# Shaping a helical minibinder for a bacterial cyclic nucleotide-binding domain protein

The target is a bacterial protein containing a cyclic nucleotide-binding domain. Its site is a largely helical surface where Leu83, Met84, Met114, Val121, Ile122, Phe124, Ala125 and Ile128 form a nonpolar patch, bordered by polar residues such as Glu80, Glu116, Glu119 and Asn129.

Target sequence: MTPSEKIFSLKGILPFNRLRDSELILIAEITKYRSYAPGEKITSAGRILPKLYITIDGELTAEGPENGEKFPVPQVFGVESLLMDHPIIHSLSASEPGGANCLLINKGHFFTIMYECPELVIGFAETINYSPRIFFQILE

The binder has 64 residues and meets this site with two helices.

Starting binder sequence: MSDEEYLRELKEILRELKELIEEYEEKIKKADEEEAEFYRIMLEFIKRGKEKYERMIREVEERL

Predicted starting complex, target first:
Amino acid sequence: MTPSEKIFSLKGILPFNRLRDSELILIAEITKYRSYAPGEKITSAGRILPKLYITIDGELTAEGPENGEKFPVPQVFGVESLLMDHPIIHSLSASEPGGANCLLINKGHFFTIMYECPELVIGFAETINYSPRIFFQILE
Amino acid sequence: MSDEEYLRELKEILRELKELIEEYEEKIKKADEEEAEFYRIMLEFIKRGKEKYERMIREVEERL
Repeated sequence: MTPSEKIFSLKGILPFNRLRDSELILIAEITKYRSYAPGEKITSAGRILPKLYITIDGELTAEGPENGEKFPVPQVFGVESLLMDHPIIHSLSASEPGGANCLLINKGHFFTIMYECPELVIGFAETINYSPRIFFQILE
Repeated sequence: MSDEEYLRELKEILRELKELIEEYEEKIKKADEEEAEFYRIMLEFIKRGKEKYERMIREVEERL
């Protein structure tokens, strides 16, 4: 995936759509593209999610440990895990039949862009509207 | 873009950061301990952003 294609995709995604082109160039450089086949497992329940997942096409599915209940996975997913190091309580996979295409940001790069891009911090603060307990186990 | 236009944009972002600080302080008061810890971590980043924009504004104002 080219840097221009990454930037175009990010411009359509809250909160990245708040950023100037210079900031989007930086983010494109630190992201890795991954394509997941339909039903491909991304992580098992009980693991700490090591990356921010930005779904640019398709959908991710989280599946609960009880009765197979499925939960909506936000297009930008993993902020709480990166900040809190709480393990995910669901298994995470690419949806069927379409799979998912993602841009991935590792933890170190995530902290760098949070320090460098206050408009991104504003965007996350405004768009985070769910309890960490929905997806992540509290470690005390 | 003129320095005056730039300064106005910086001040608007600073205003947003200040509003978020107030919002997050209220969220912390109402949240349970674990949610409050998450909000405190986010608040730390919001406050760092505020300090960065305050510095940028001072530097622009010194040039004017």

All structures and binding outcomes here are computed, not measured. Each candidate is made from the best design so far and compared with it.

## E35D and I46V

Binder Glu35 has no steady contact, and Ile46 only grazes target Val121 and Ala125. Shortening both is predicted to weaken binding. Asp35 brushes target Pro132, while Val46 reaches only Val121. Such marginal contacts do not readily explain the loss, and the starting design stays.

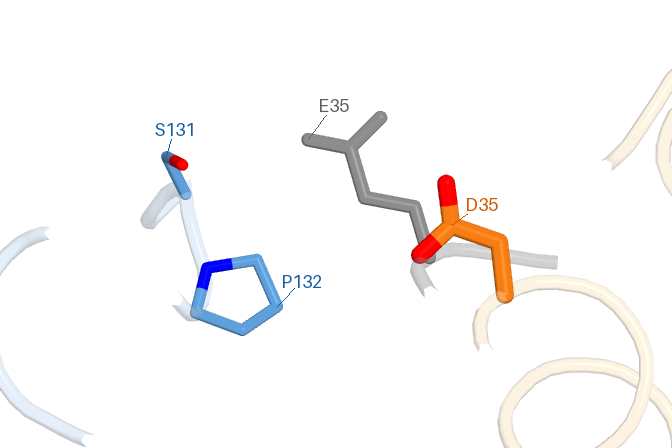
E35D beside target Ser131 and Pro132, with the old side chain gray, the new one orange and target residues blue. Throughout, dashed lines are the polar contacts of just the one model drawn; a bond that most other predictions lack is treated as absent in the text.

## E34K and K52R

Binder Glu34 hydrogen-bonds to target His86, touches Ile138 and forms a salt bridge with Arg133. Lys52 pairs with target Glu116 and rests on Pro118. With both replaced, the modelled interaction gets weaker. Arg52 preserves the lysine's contacts, whereas Lys34 gives up His86 and Arg133 and reaches Leu139. That points tentatively to position 34, and neither change is kept.

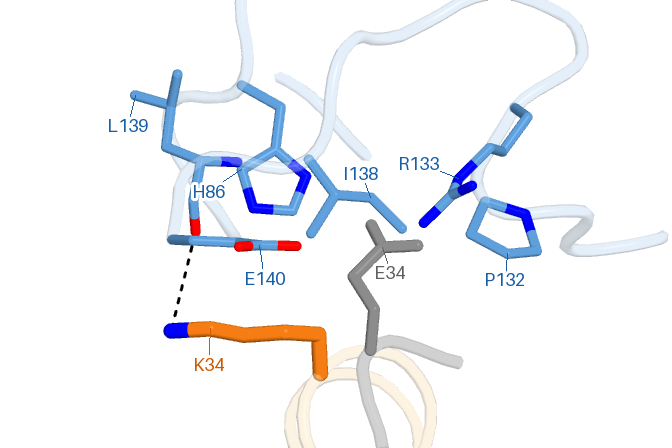
E34K among target His86, Arg133, Ile138 and Leu139.

## Y6R and E34A

Binder Tyr6 makes no lasting contact, while Glu34 still engages target His86, Arg133 and Ile138. Predicted affinity increases greatly, and both changes are carried forward. Yet Ala34 retains only Ile138, and Arg6 lies near the like charge of target Arg20. The contacts do not account for this gain, and neither change can be credited alone.

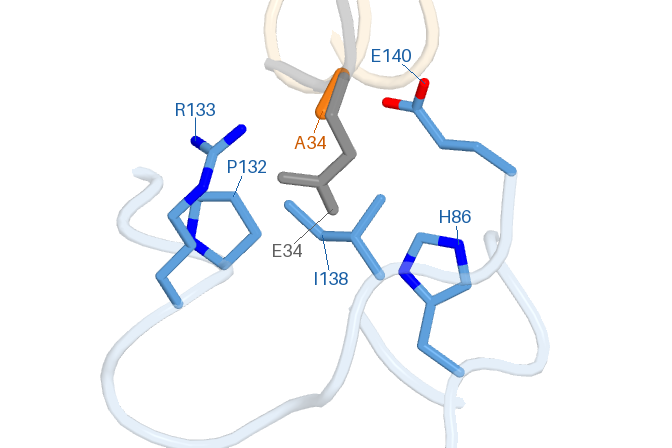
E34A near target His86, Arg133 and Ile138.

## Y24F and R48H

Binder Tyr24 lies against target Ala125 and hydrogen-bonds to its backbone, and Arg48 leans on target Tyr115. The changes are predicted to stabilize the complex, making this the best design so far. Phe24 keeps the packing without the hydroxyl, and His48 adds a hydrogen bond to the Tyr115 backbone. Binder Glu23 also bonds to target Asn129, although Asp32 loses its salt bridge with target Arg133. The new bonds may outweigh those lost.

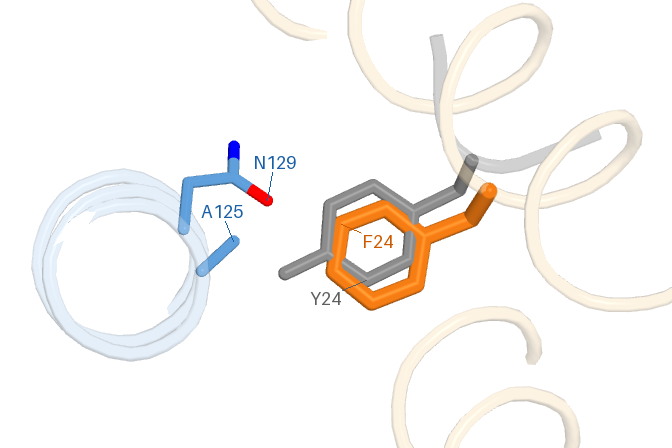
Y24F beside target Ala125 and Asn129.

## E16D and Y53F

Binder Glu16 forms a salt bridge with target Arg18 but sits near the negative Glu126. Tyr53 rests on target Pro118. This candidate is far less likely to bind, by the model, and is set aside. Phe53 keeps its contact, while Asp16 loses the bridge and just grazes Ile122. Binder Glu23 and Lys27 also lose hydrogen bonds to target Asn129. A short carboxylate beside nonpolar Ile122 may be costly, though the missing hydroxyl at 53 could matter too.

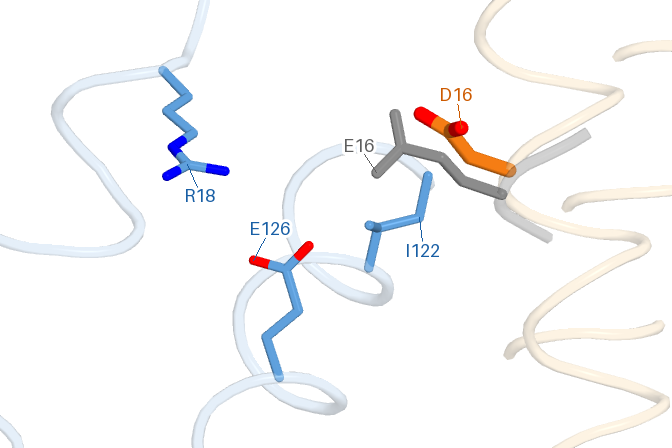
E16D with target Arg18, Ile122 and Glu126.

## F38W, I41F and H48V

Binder Phe38 contacts target Glu80, Leu83, Met84 and Ile128, Ile41 touches Leu83, and His48 bonds to Tyr115. Predicted affinity decreases, so all three original residues stay. Trp38 trades Glu80 for Val79, Phe41 adds Met84, and Val48 cannot make the hydrogen bond. Binder Met42 loses target Ile128, suggesting that the larger rings disturb neighboring packing.

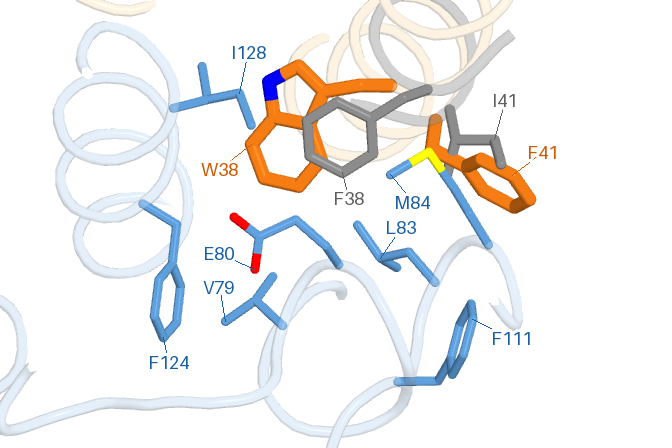
F38W and I41F against target Val79, Leu83, Met84 and Ile128.

## R6H and F45N

Binder Arg6 is near target Arg20, and Phe45 spreads across target Leu83, Met114, Tyr115 and Val121. The substitutions are predicted to weaken binding sharply and are dropped. His6 has no stable contact, and Asn45 reaches only Met114 and Val121. A small polar amide probably covers this hydrophobic surface poorly.

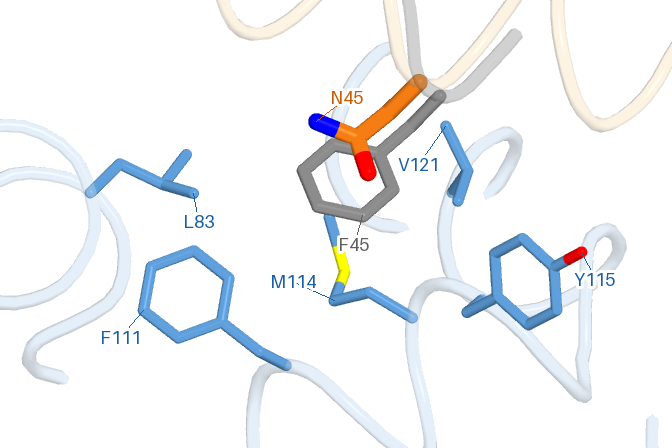
F45N facing target Leu83, Met114, Tyr115 and Val121.

## I13R and F24W

Binder Ile13 lies against target Glu119, and Phe24 against Ala125. The modelled interaction gets weaker, leaving the best design so far unchanged. Arg13 gains a salt bridge with Glu119 but approaches the positive target Arg18. Trp24 extends to Ile128 and hydrogen-bonds to Asn129. Repulsion may offset these gains, as may the loss of binder Met42's contact with target Phe124 and Lys52's bond to the Glu116 backbone.

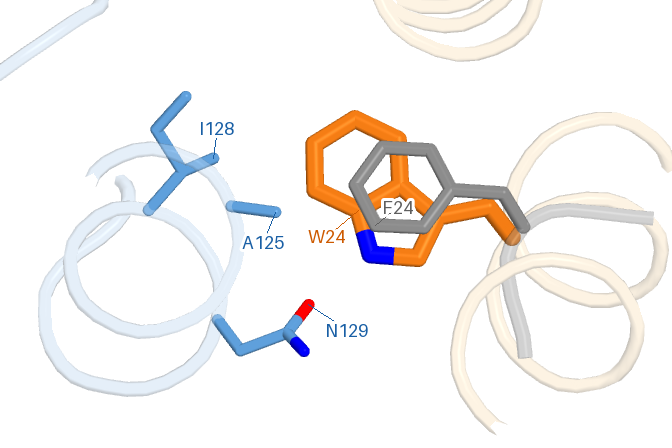
F24W beside target Ala125, Ile128 and Asn129.

## L20M, M42F and F45I

Binder Leu20 covers target Ile122 and Ala125. Met42 sits among target Leu83, Met114, Phe124, Ala125 and Ile128, with Phe45 alongside. Changing all three is predicted to destabilize the complex severely, and none is retained. Phe42 adds Val121, but Met20 leaves Ile122, Ile45 leaves Leu83, and binder His48 loses its bond to target Tyr115. All three remain nonpolar, so the likely problem is shape.

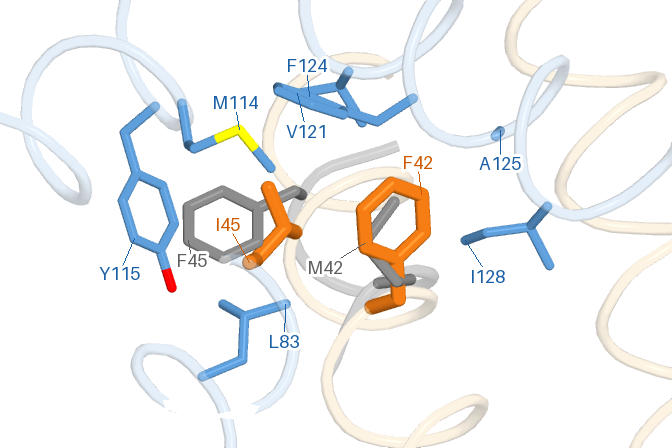
M42F and F45I against target Leu83, Met114, Tyr115, Val121 and Phe124.

## E23R, E37Q and I41G

Binder Glu23 hydrogen-bonds to target Asn129, Glu37 touches Met84, and Ile41 touches Leu83. The model rates this candidate less likely to bind, so it goes no further. Gln37 keeps Met84, but Arg23 loses the bond and Gly41 has no steady contact. Glycine also tends to loosen helices, which may add to the cost.

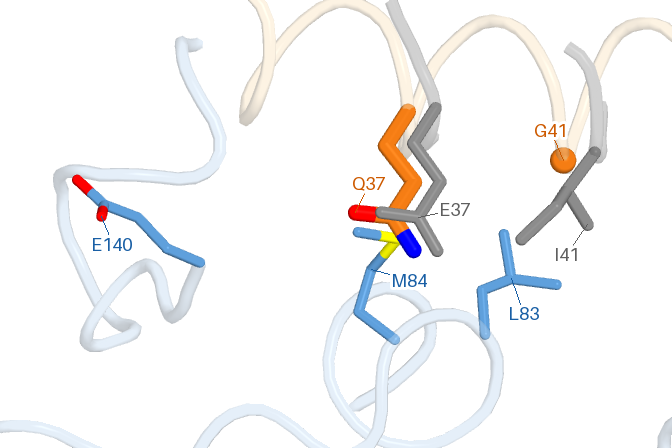
E37Q and I41G near target Leu83 and Met84.

## I13Y and F38W

Binder Ile13 rests on target Glu119, and Phe38 on Glu80, Leu83, Met84 and Ile128. Enlarging both lowers predicted affinity, and the changes are discarded. Tyr13 finds no new partner, while Trp38 adds Val79. As in the earlier Trp38 candidate, binder Met42 loses target Ile128 and Glu23 loses Asn129, hinting that tryptophan displaces useful contacts.

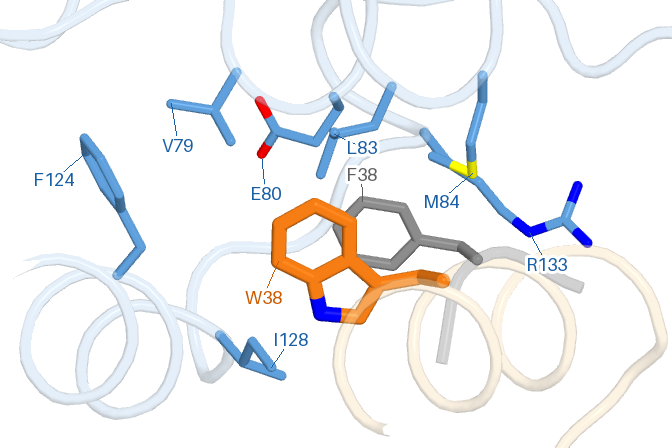
F38W among target Val79, Glu80, Leu83, Met84 and Ile128.

## L20V and F45M

Binder Leu20 spans target Ile122 and Ala125, while Phe45 reaches from Leu83 to Val121. The modelled interaction becomes much weaker, and both original residues stay. Val20 loses Ile122, Met45 loses Val121, and binder Met42 slips off target Ala125 and Ile128. The replacements appear to fill the central interface less completely.

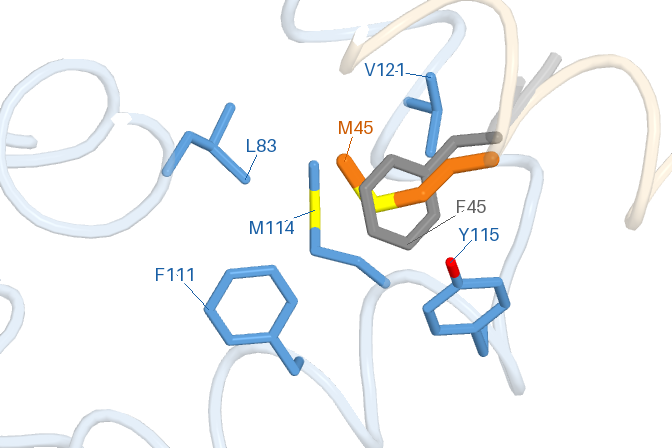
F45M with target Leu83, Met114, Tyr115 and Val121.

## L20M, A34R and F45I

Binder Ala34 now only brushes target Met84, while Leu20 and Phe45 cover the nonpolar patch. A large drop in predicted affinity rules out this combination. Met20 keeps both Ile122 and Ala125, and Arg34 forms a salt bridge with target Glu80. Ile45, however, again misses Leu83, and binder His48 again loses its backbone bond. The lost ring is a plausible common cause, though it is never removed alone.

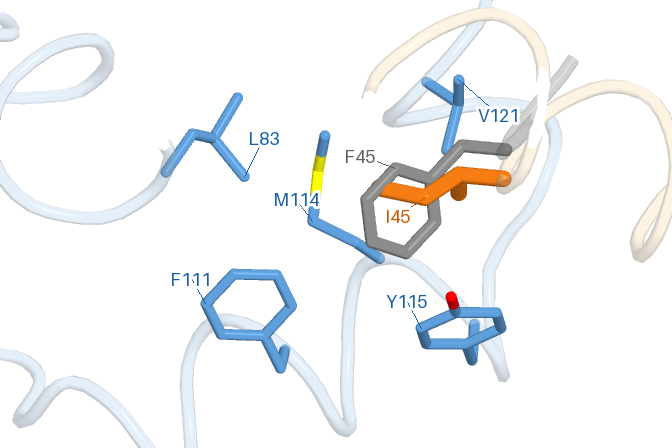
F45I facing target Leu83, Met114, Tyr115 and Val121.

## E16V and A34E

Binder Glu16 lies between target Arg18 and Glu126, and Ala34 skims Met84. Predicted affinity is essentially unchanged, so the best design so far stands. Val16 exchanges its charged neighbors for packing on Ile122, while Glu34 comes near the like charge of target Glu140. The effects may cancel, or both may be small.

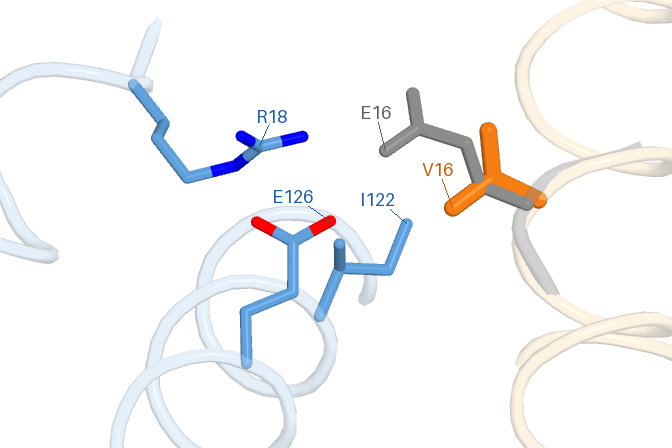
E16V with target Arg18, Ile122 and Glu126.

## L17F and A34M

Binder Leu17 contacts target Ile122, and Ala34 lightly touches Met84. The model finds this candidate about as likely to bind, and it is not adopted. Phe17 adds target Pro118 and Met34 reaches Leu139, but binder Met42 loses target Met114. Extra contact at the edges may merely balance that loss.

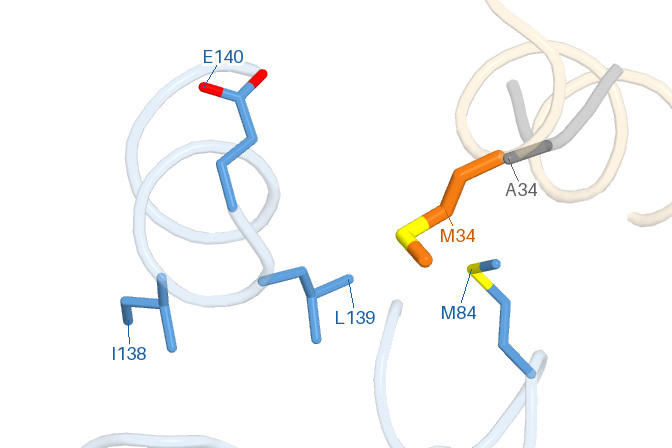
A34M near target Met84, Ile138 and Leu139.

## I13T, E16T and A34Y

Binder Ile13 leans on target Glu119, Glu16 pairs with Arg18 near Glu126, and Ala34 grazes Met84. These changes are predicted to strengthen binding, and all are kept. Thr13 hydrogen-bonds to Glu119, and Thr16 packs against Ile122. Tyr34 hydrogen-bonds to target Glu80 and lies against Met84, His86 and Phe136. Each seems to suit its mixed polar and nonpolar surroundings, but their separate contributions are unknown.

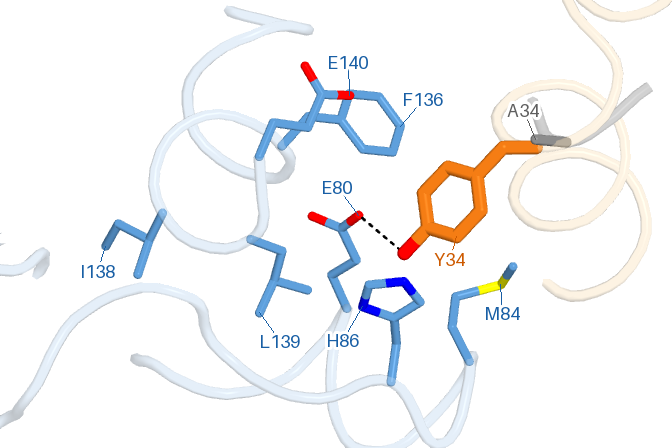
A34Y among target Glu80, Met84, His86 and Phe136.

## The resulting design

The last candidate is the best overall. It carries Y6R, I13T, E16T, Y24F, A34Y and R48H, has a confidently modelled interface, and is predicted to bind far more strongly than the start.

Final binder sequence: MSDEERLRELKETLRTLKELIEEFEEKIKKADEYEAEFYRIMLEFIKHGKEKYERMIREVEERL

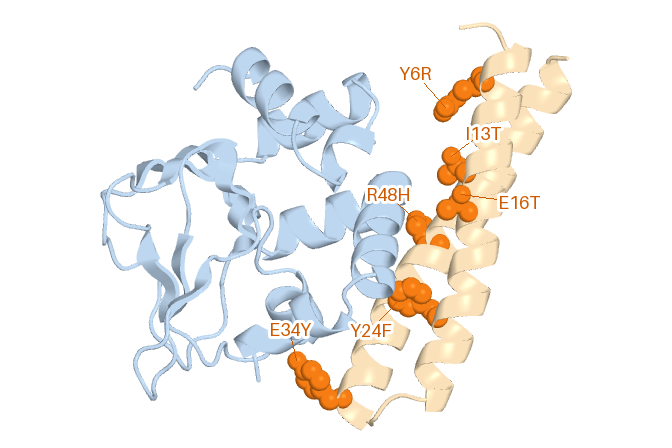
The final complex, with the target pale blue, the binder pale orange and side chains differing from the start as orange spheres.

## What this target wants from a binder

The predictions favor a closely fitted hydrophobic center. Binder Phe38, Ile41, Met42 and Phe45 surround target Leu83 and its neighbors, while Leu17, Leu20 and Phe24 cover target Ile122 and Ala125. Every candidate replacing Phe45 or Leu20 loses heavily in predicted affinity, although each also carries other changes.

Around that center, the model favors hydrogen-bonding side chains: binder Thr13 for target Glu119, Glu23 and Lys27 for Asn129, Tyr34 for Glu80, His48 for the Tyr115 backbone, and Lys52 for Glu116. Position 16 accepts a small neutral residue against target Ile122. Arg6 accompanies the largest predicted gain, without a clear structural reason.

The predictions argue against tryptophan at 24 or 38, bulky residues at 13, aspartate at 16, positive charge at 34 and glycine at 41, though all were tested in combination. Added salt bridges or larger side chains bring no predicted gain in these candidates when the central packing is disturbed.